# Reshaping a helical minibinder on an ENTH domain

The surface covered by the binder was a largely helical face of an ENTH domain-containing protein from Pentapetalae. Aromatic and aliphatic side chains ran across this face, with charged residues around its margins. The starting binder, 87 residues long, lay against it through its first and third helices.

Target sequence: MGRLWKRASGALKDRNSILAASLARKTAHRHPEVELSVIKATSHDDTKVDYDAARVVFRLICTSPVCFRAFLWALSHRMERTCSWAVALKGVILMHGALGCDSKAVRTIGRLPFDLSSFSDGHGNPKKRWGFNDFVRAYYAFVDQKSALMLITL

Starting binder: MKKDEKAFKKIMLDALEWMREDFDSDISKNPDNDKAKKLLKPIDKAFYIAQKFYDKADDDDDDDDDVDDDIIEIIEEFLKELKKLKK

Structure prediction before any mutation:
């Protein structure tokens, strides 16, 4: 299975996720604007991080506890379903940046609401994927520890 | 393959730079934080190696297989130090 097939599959998954988010009912934990920005910021595109989408996420969550809760749900939902190292790594990057928001809601989450400690990207050569999987797991553990430490230093 | 590795290295460089900046800030706020200082060294090494990978990619289209083993070793060291923080 080649790189073009992997890229096409990822783009299709992103389009399906965008459609589902666009059709989702707005609730206390679901906010379509936040969900769409999370999907864009954690796309399957393994050539770049969409920092414009990330900035939209940060703007929304730093000023709104409602948007922050929606962000946690959207990111958790996406992280728990992904098998893509690009999506997982970008998700950890996005979560790490979110911890930089100067708000009580952010400082008090404690542990991360998703678990990537056993993350595995099952595509491609297992030997080469070893480094990707381990880095995602290590970075997740770092951000999870940082979030926990922020709570105890209030 | 090679494109996947270049993309991973670039995204990894961004993440390592963020972790380094975060630890620098934590150390400035708590200069006696020995746990943060122990984690900074592996992150600094990983950033240095990732930057060398990135600089080589500008000059060279082909693989650099020798550097992949160094990155894996540093990731293992980073994981080992993180496990000590969790207890």

Every structure and binding outcome described here was computed, and none was measured. Each mutant was made from the running best, initially the starting binder, and compared with it.

## 1. L79V

Binder Leu79, in helix 3, rested against target Ala138. On the computed evidence, L79V was a non-event for binding. Valine still reached Ala138, suggesting that a shorter hydrophobic side chain sufficed. The substitution was not retained.

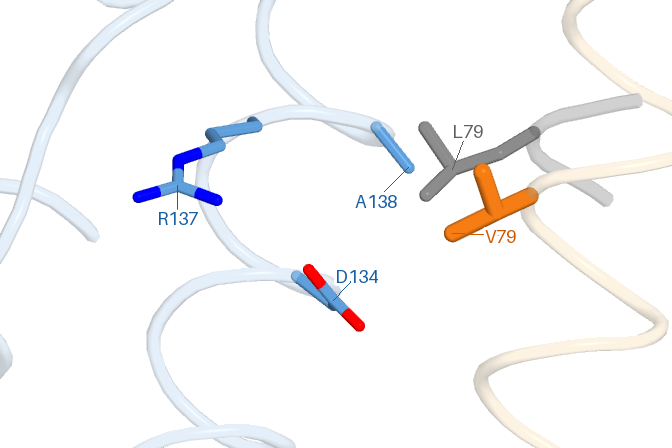
Close-up of L79V near target Asp134, Arg137 and Ala138, with the old side chain gray, the new one orange and target residues blue. The close-ups each come from a single predicted structure, whose polar contacts are dashed; the text counts only contacts that most of the models share.

## 2. K3F

Binder Lys3, early in helix 1, only grazed target Arg3. The predicted verdict on K3F was unchanged binding. The phenylalanine lay against target Trp85, Gly124 and Phe132, while binder Glu5 and Asp65 picked up target Lys128, the latter through a salt bridge. These added contacts brought no evident advantage, and Lys3 stayed.

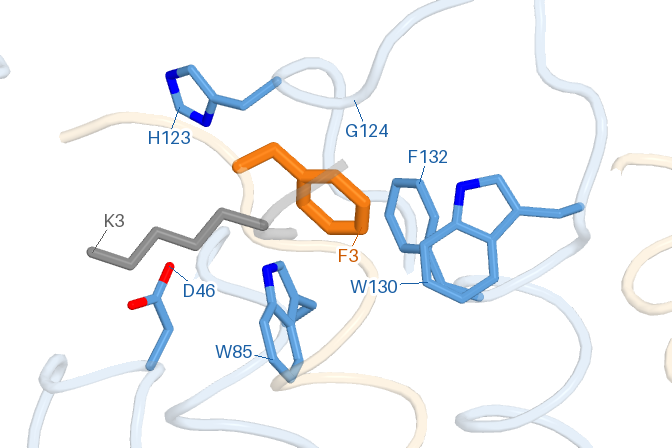
K3F with target Trp85, Gly124 and Phe132, the old binder overlaid on the new pose.

## 3. D26Y and I72V

Binder Asp26, in helix 1, formed a salt bridge with target Lys146, and Ile72, in helix 3, touched target Trp130. Following D26Y and I72V, the binder was expected to bind about as tightly as the running best. Tyr26 found no lasting partner, Val72 met target Trp130 and Asp134, and binder Phe23 lost target Phe142. The salt bridge appeared dispensable, although opposing effects could have cancelled. Neither substitution was kept.

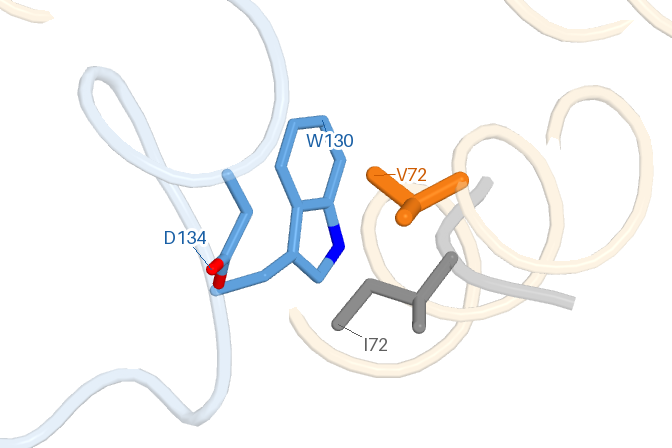
I72V with target Trp130 and Asp134, the old binder overlaid on the new pose.

## 4. D4N and L79M

Binder Asp4, in helix 1, paired with target Arg129 but also sat near the like-charged Asp46. Binder Leu79 contacted target Ala138. Under D4N and L79M, modelled binding was essentially unaffected.

Asn4 hydrogen-bonded to Asp46, and Met79 reached both Ala138 and Ala141. The pose shifted, separating binder Ile11 from target Trp85 and binder Ala15 from target Ile93. Relief of repulsion may have been offset by the lost salt bridge and packing. The running best stood.

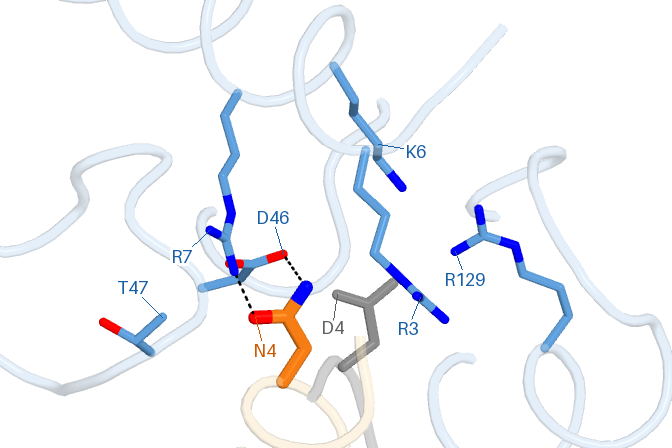
D4N among target Arg3, Asp46 and Arg129.

## 5. L85I

Binder Leu85, near the end of helix 3, brushed target Gln145. For the binder carrying L85I, predicted association was on par with the running best. Isoleucine made similarly faint contact with target Leu149, so the position probably lay too far out for this change of shape to matter. Leucine remained.

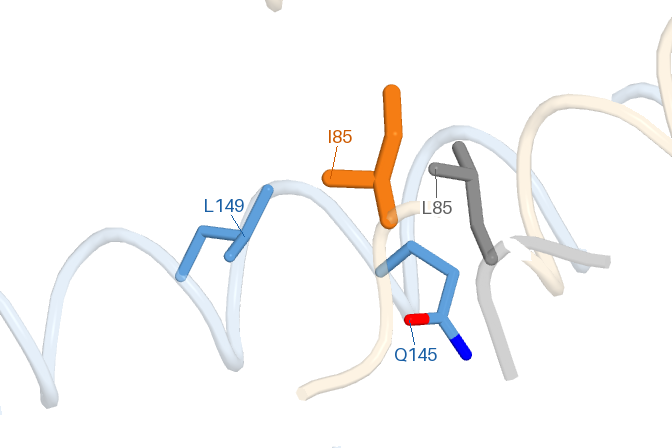
L85I beside target Gln145 and Leu149.

## 6. E5L

Binder Glu5, in helix 1, had only glancing contact with target Lys128 and Phe132. The binder was altered by E5L, and its computed grip stayed much as it was. Leucine settled against both residues, but hydrophobic contact at this margin was perhaps worth no more than a negative charge near the lysine. It was not adopted.

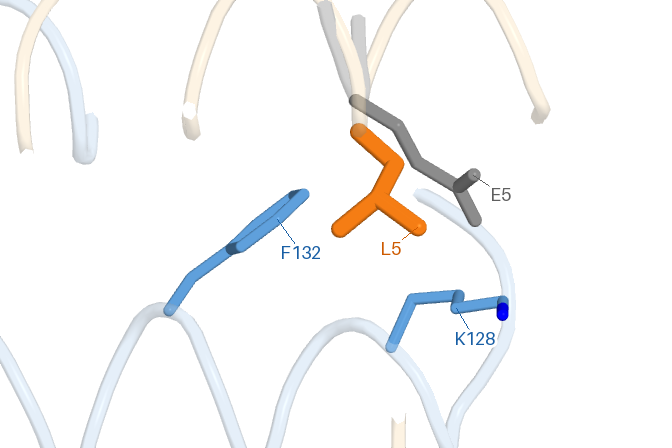
E5L beside target Lys128 and Phe132.

## 7. E76D and L82F

In binder helix 3, Glu76 had no persistent target contact, while Leu82 leaned on target Phe142. Judged by the prediction, E76D with L82F made little difference to binding. Asp76 remained unengaged, and Phe82 touched Gln145 as well as Phe142. Extra bulk there seemed to be tolerated without reward, and the pair was set aside.

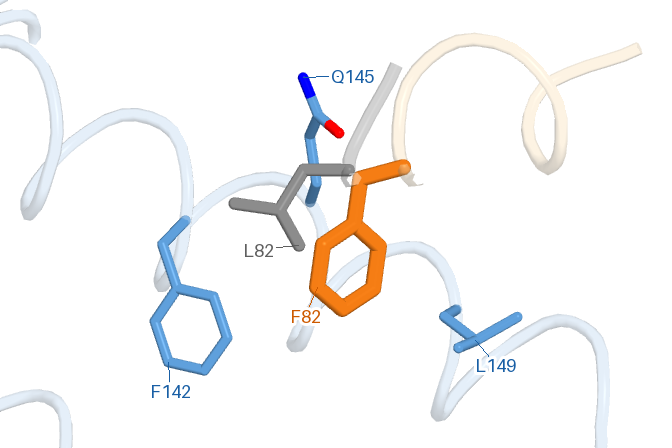
L82F with target Phe142, Gln145 and Leu149, the old binder overlaid on the new pose.

## 8. K3D, D14M and M19Y

These substitutions all fell in binder helix 1. Lys3 skimmed target Arg3, Asp14 hydrogen-bonded to target Tyr51, and Met19 nestled among target His96, Tyr139 and Phe142. The computed verdict on K3D, D14M and M19Y was greatly reduced binding.

The mutant could not be placed reliably on the target, so its contacts were unknown. A rigid tyrosine may have fitted poorly where flexible methionine had adapted to the surrounding rings, but no substitution could be blamed individually. All were discarded.

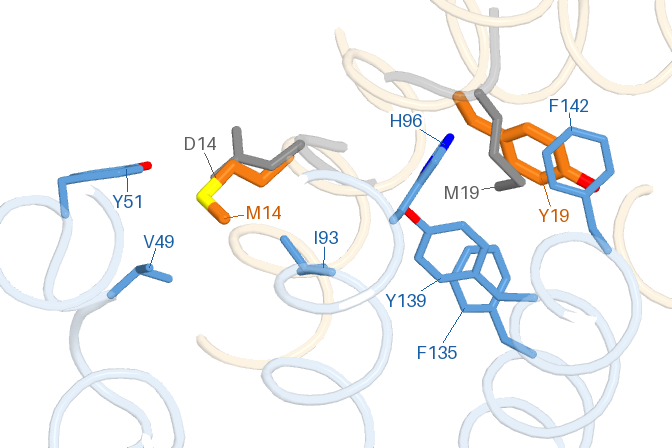
M19Y and D14M with target Tyr51, His96, Tyr139 and Phe142.

## 9. F8H, I11E and L79F

In binder helix 1, Phe8 sat among target Trp85, Leu89, Phe132 and Phe135, and Ile11 lay against Val49, Trp85 and Leu89. Leu79, in helix 3, touched target Ala138. Following F8H, I11E and L79F, the binder was predicted to bind less tightly.

No dependable pose emerged. Placing histidine and a charged glutamate on a hydrophobic patch was a plausible cause, since burying polar groups costs them their hydration. Crowding by Phe79 could not be excluded. The mutant was dropped.

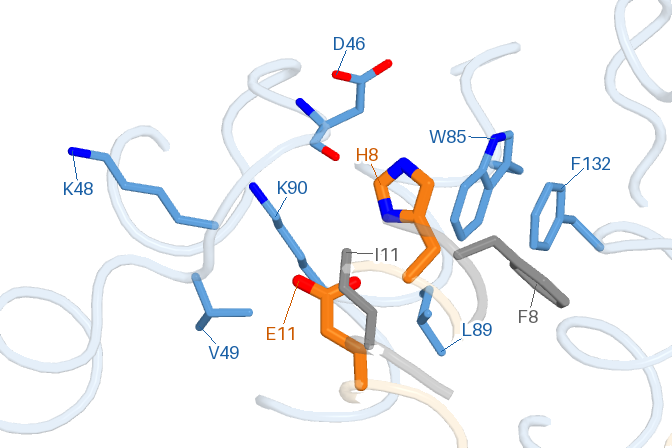
F8H and I11E with target Val49, Trp85, Leu89 and Phe132.

## 10. I72Q

Binder Ile72 lay against target Trp130. Under I72Q, predicted binding stayed about level. Glutamine contacted target Arg129 and Trp130 and hydrogen-bonded to the Trp130 backbone. The new bond may simply have replaced one to water, and the substitution was not carried forward.

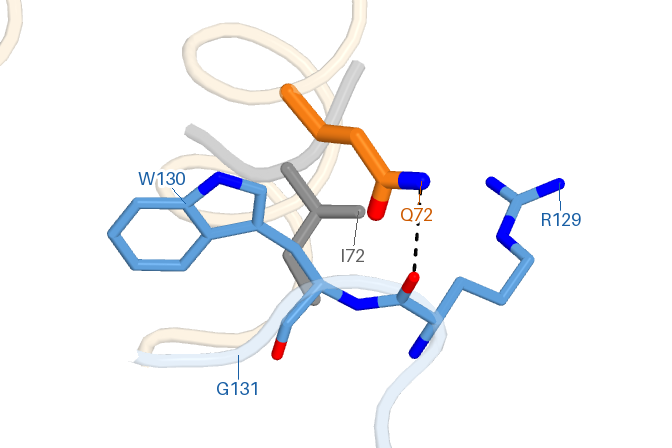
I72Q with target Arg129, Trp130 and Gly131.

## 11. I72M

The same binder isoleucine, next to target Trp130, was replaced with methionine. For the binder carrying I72M, modelled association was comparable to that of the running best. Met72 touched target Arg129 and Trp130, and binder Glu5 drew against target Lys128 and Phe132. With valine, glutamine and methionine all accommodated, position 72 appeared undemanding. Isoleucine stayed.

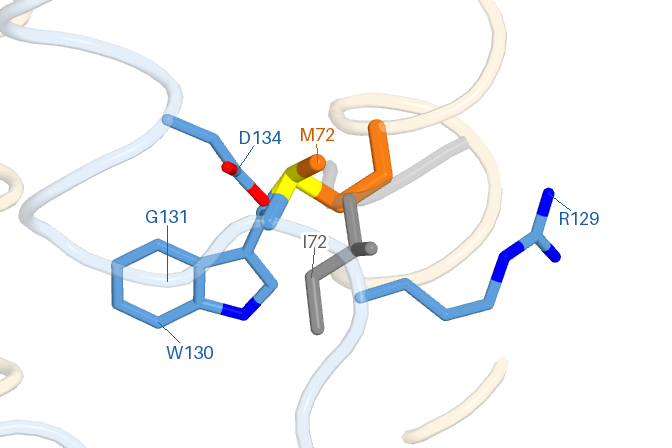
I72M with target Arg129, Trp130 and Asp134.

## 12. K2D

Binder Lys2, in the loop before helix 1, made no sustained contact with the target. The binder was altered by K2D, and its predicted grip was thereby tightened.

Asp2 had no steady partner either, although binder Glu5 gained contact with target Phe132 and binder Ala7 with target Trp85. The contacts at position 2 did not explain the gain. Aspartate might have stabilized the start of the helix, where negative charge is favorable, or suited the nearby basic target residues. This mutant became the running best.

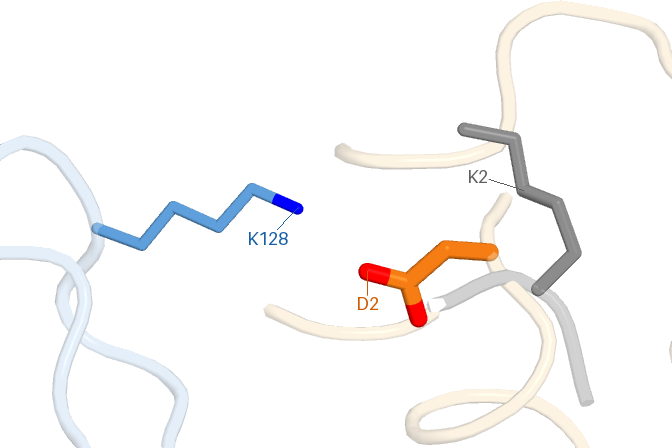
K2D with target Lys128.

## 13. W18F

In the running best, binder Trp18 in helix 1 lay over target Gly97. As modelled, W18F was neither a gain nor a loss for binding. Phenylalanine instead met target Tyr51 and Ile93, while binder Ile11 lost contact with target Asp46. The smaller ring apparently found equivalent packing, and tryptophan was retained.

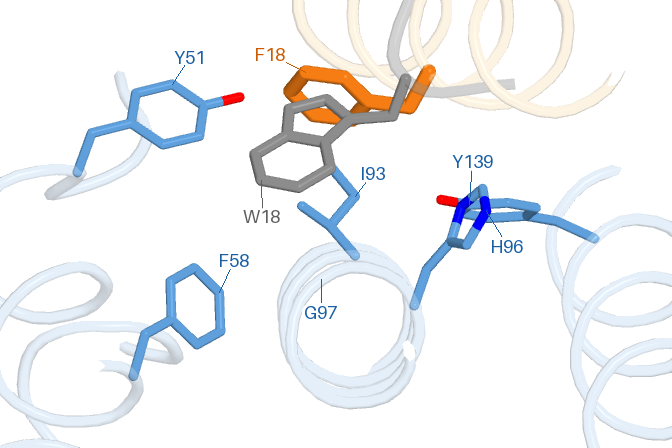
W18F with target Tyr51, Ile93 and Gly97.

## 14. D14F and L82E

Binder Asp14 hydrogen-bonded to target Tyr51, while binder Leu82 now touched target Phe142 and Gln145. The predicted verdict on D14F with L82E was greatly improved binding.

Phe14 packed against target Tyr51 and Ile93, whereas Glu82 had no stable target contact. The pose shifted and brought in binder helix 2, with Lys38 meeting target Leu149 and Leu39 meeting Phe142 and Gln145. Binder Asp68 and Ile72 left target Trp130, and binder Phe23 left Phe142.

An aromatic ring plausibly suited the Tyr51 and Ile93 surface better than a carboxylate, while removing Leu82 may have freed the binder to reseat. Neither substitution was tested alone, so the credit belonged to the pair. Both entered the running best.

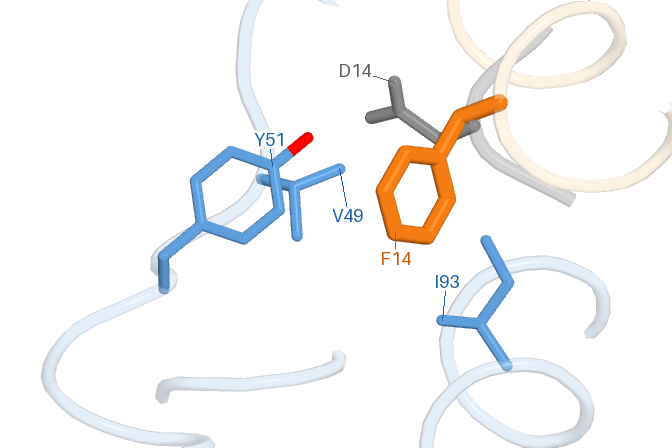
D14F with target Val49, Tyr51 and Ile93.

## 15. I11K, P42L and I43N

Binder Ile11 covered target Val49, Trp85 and Leu89. In binder helix 2, Pro42 touched target Ala141 and Phe142, and Ile43 also met Phe142. Following I11K, P42L and I43N, the binder was expected to bind far less tightly.

The prediction gave no trustworthy arrangement of the complex. Lysine and asparagine brought polar groups to separate hydrophobic patches, and replacing proline could have reshaped helix 2. Both mutants with a charge at position 11 had fared poorly, though each carried other substitutions. None of these changes was kept.

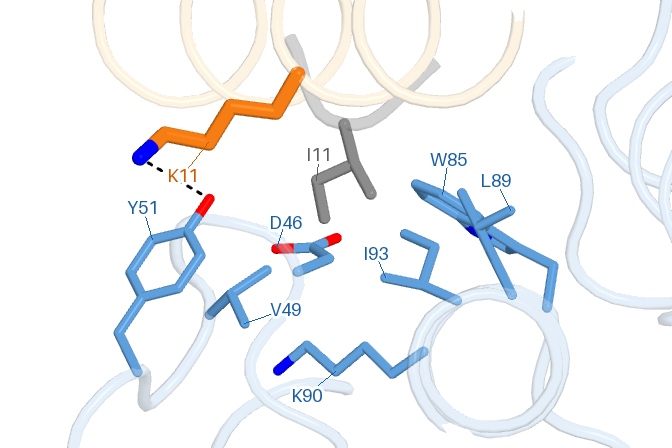
I11K with target Val49, Trp85 and Leu89.

## 16. E5T, M12A and K37Q

In binder helix 1, Glu5 rested on target Phe132 and Met12 on target Phe135. Lys37, in helix 2, had no regular target partner. Under E5T, M12A and K37Q, computed binding was better.

Thr5 only skirted target Lys128 and Phe132, Ala12 still touched Phe135, and Gln37 remained unengaged. The pose shifted again. Binder Phe23 regained target Phe142, and binder Asp26 packed against target Lys146 and Leu149, while binder Lys38 lost Leu149 and Leu39 lost Phe142 and Gln145. Smaller side chains may have let helix 1 settle more comfortably, but their separate effects were unresolved. All three substitutions were retained.

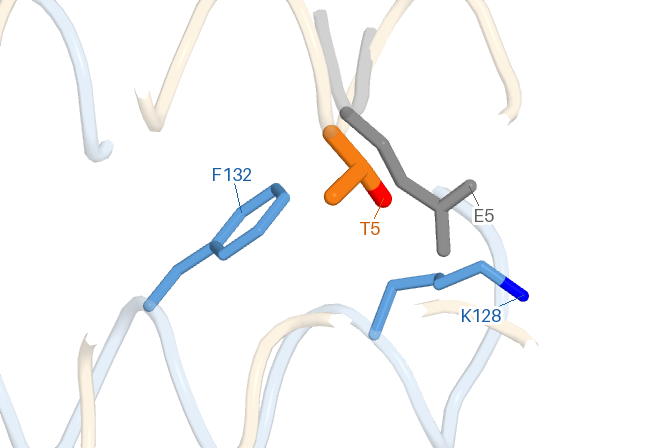
E5T beside target Lys128 and Phe132.

## The resulting binder

Mutant 16 was the best overall, combining K2D, E5T, M12A, D14F, K37Q and L82E. Its predicted binding was far better than that of the starting design, and its interface was modelled with confidence.

Final binder: MDKDTKAFKKIALFALEWMREDFDSDISKNPDNDKAQKLLKPIDKAFYIAQKFYDKADDDDDDDDDVDDDIIEIIEEFLKEEKKLKK

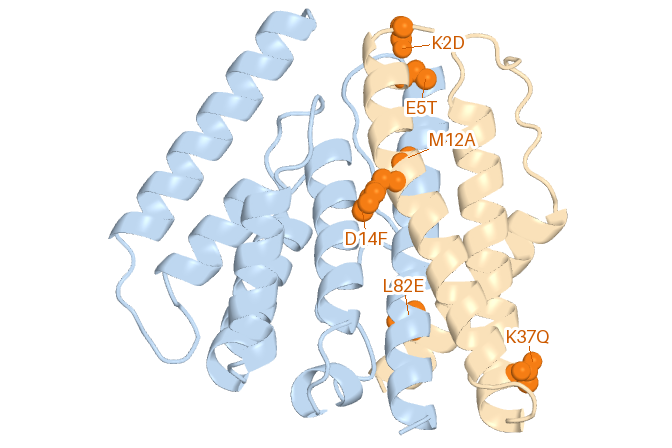
The whole final complex, with the target pale blue, the binder pale orange and side chains that differ from the start shown as orange spheres.

## What the predictions favored on this target

The predictions favored a continuous hydrophobic face along binder helix 1. Aromatic Phe8 and aliphatic Ile11 covered target Trp85 and Leu89, while Phe14 and Trp18 met target Ile93, with phenylalanine also acceptable at 18. Small Ala12 and Ala15 sat against target Phe135, and flexible Met19 spanned Phe135, Tyr139 and Phe142. At the edge, acidic binder residues Asp4, Asp22 and Asp26 paired with target Arg3 or Lys146, though the charges at 4 and 26 appeared replaceable in the starting design.

Helix 2 supplied another largely nonpolar strip. Binder Leu39 met target Leu149 and Ile152, Ile43, Ala46 and Phe47 gathered around target Phe142, and Ala50, Phe53 and Tyr54 bordered target Phe135. Most of these positions were never varied, so their preferences rested on the modelled structure. Aspartate was favored at binder position 2 despite lacking a direct contact.

The predictions argued against polar or charged replacements at binder positions 8, 11 and 43 and against tyrosine at 19, although each warning came from combined substitutions. They also gave little reason to pursue extra peripheral contacts at 3, 5 or 72, and favored instead a well-fitted cover over the target's central hydrophobic surface.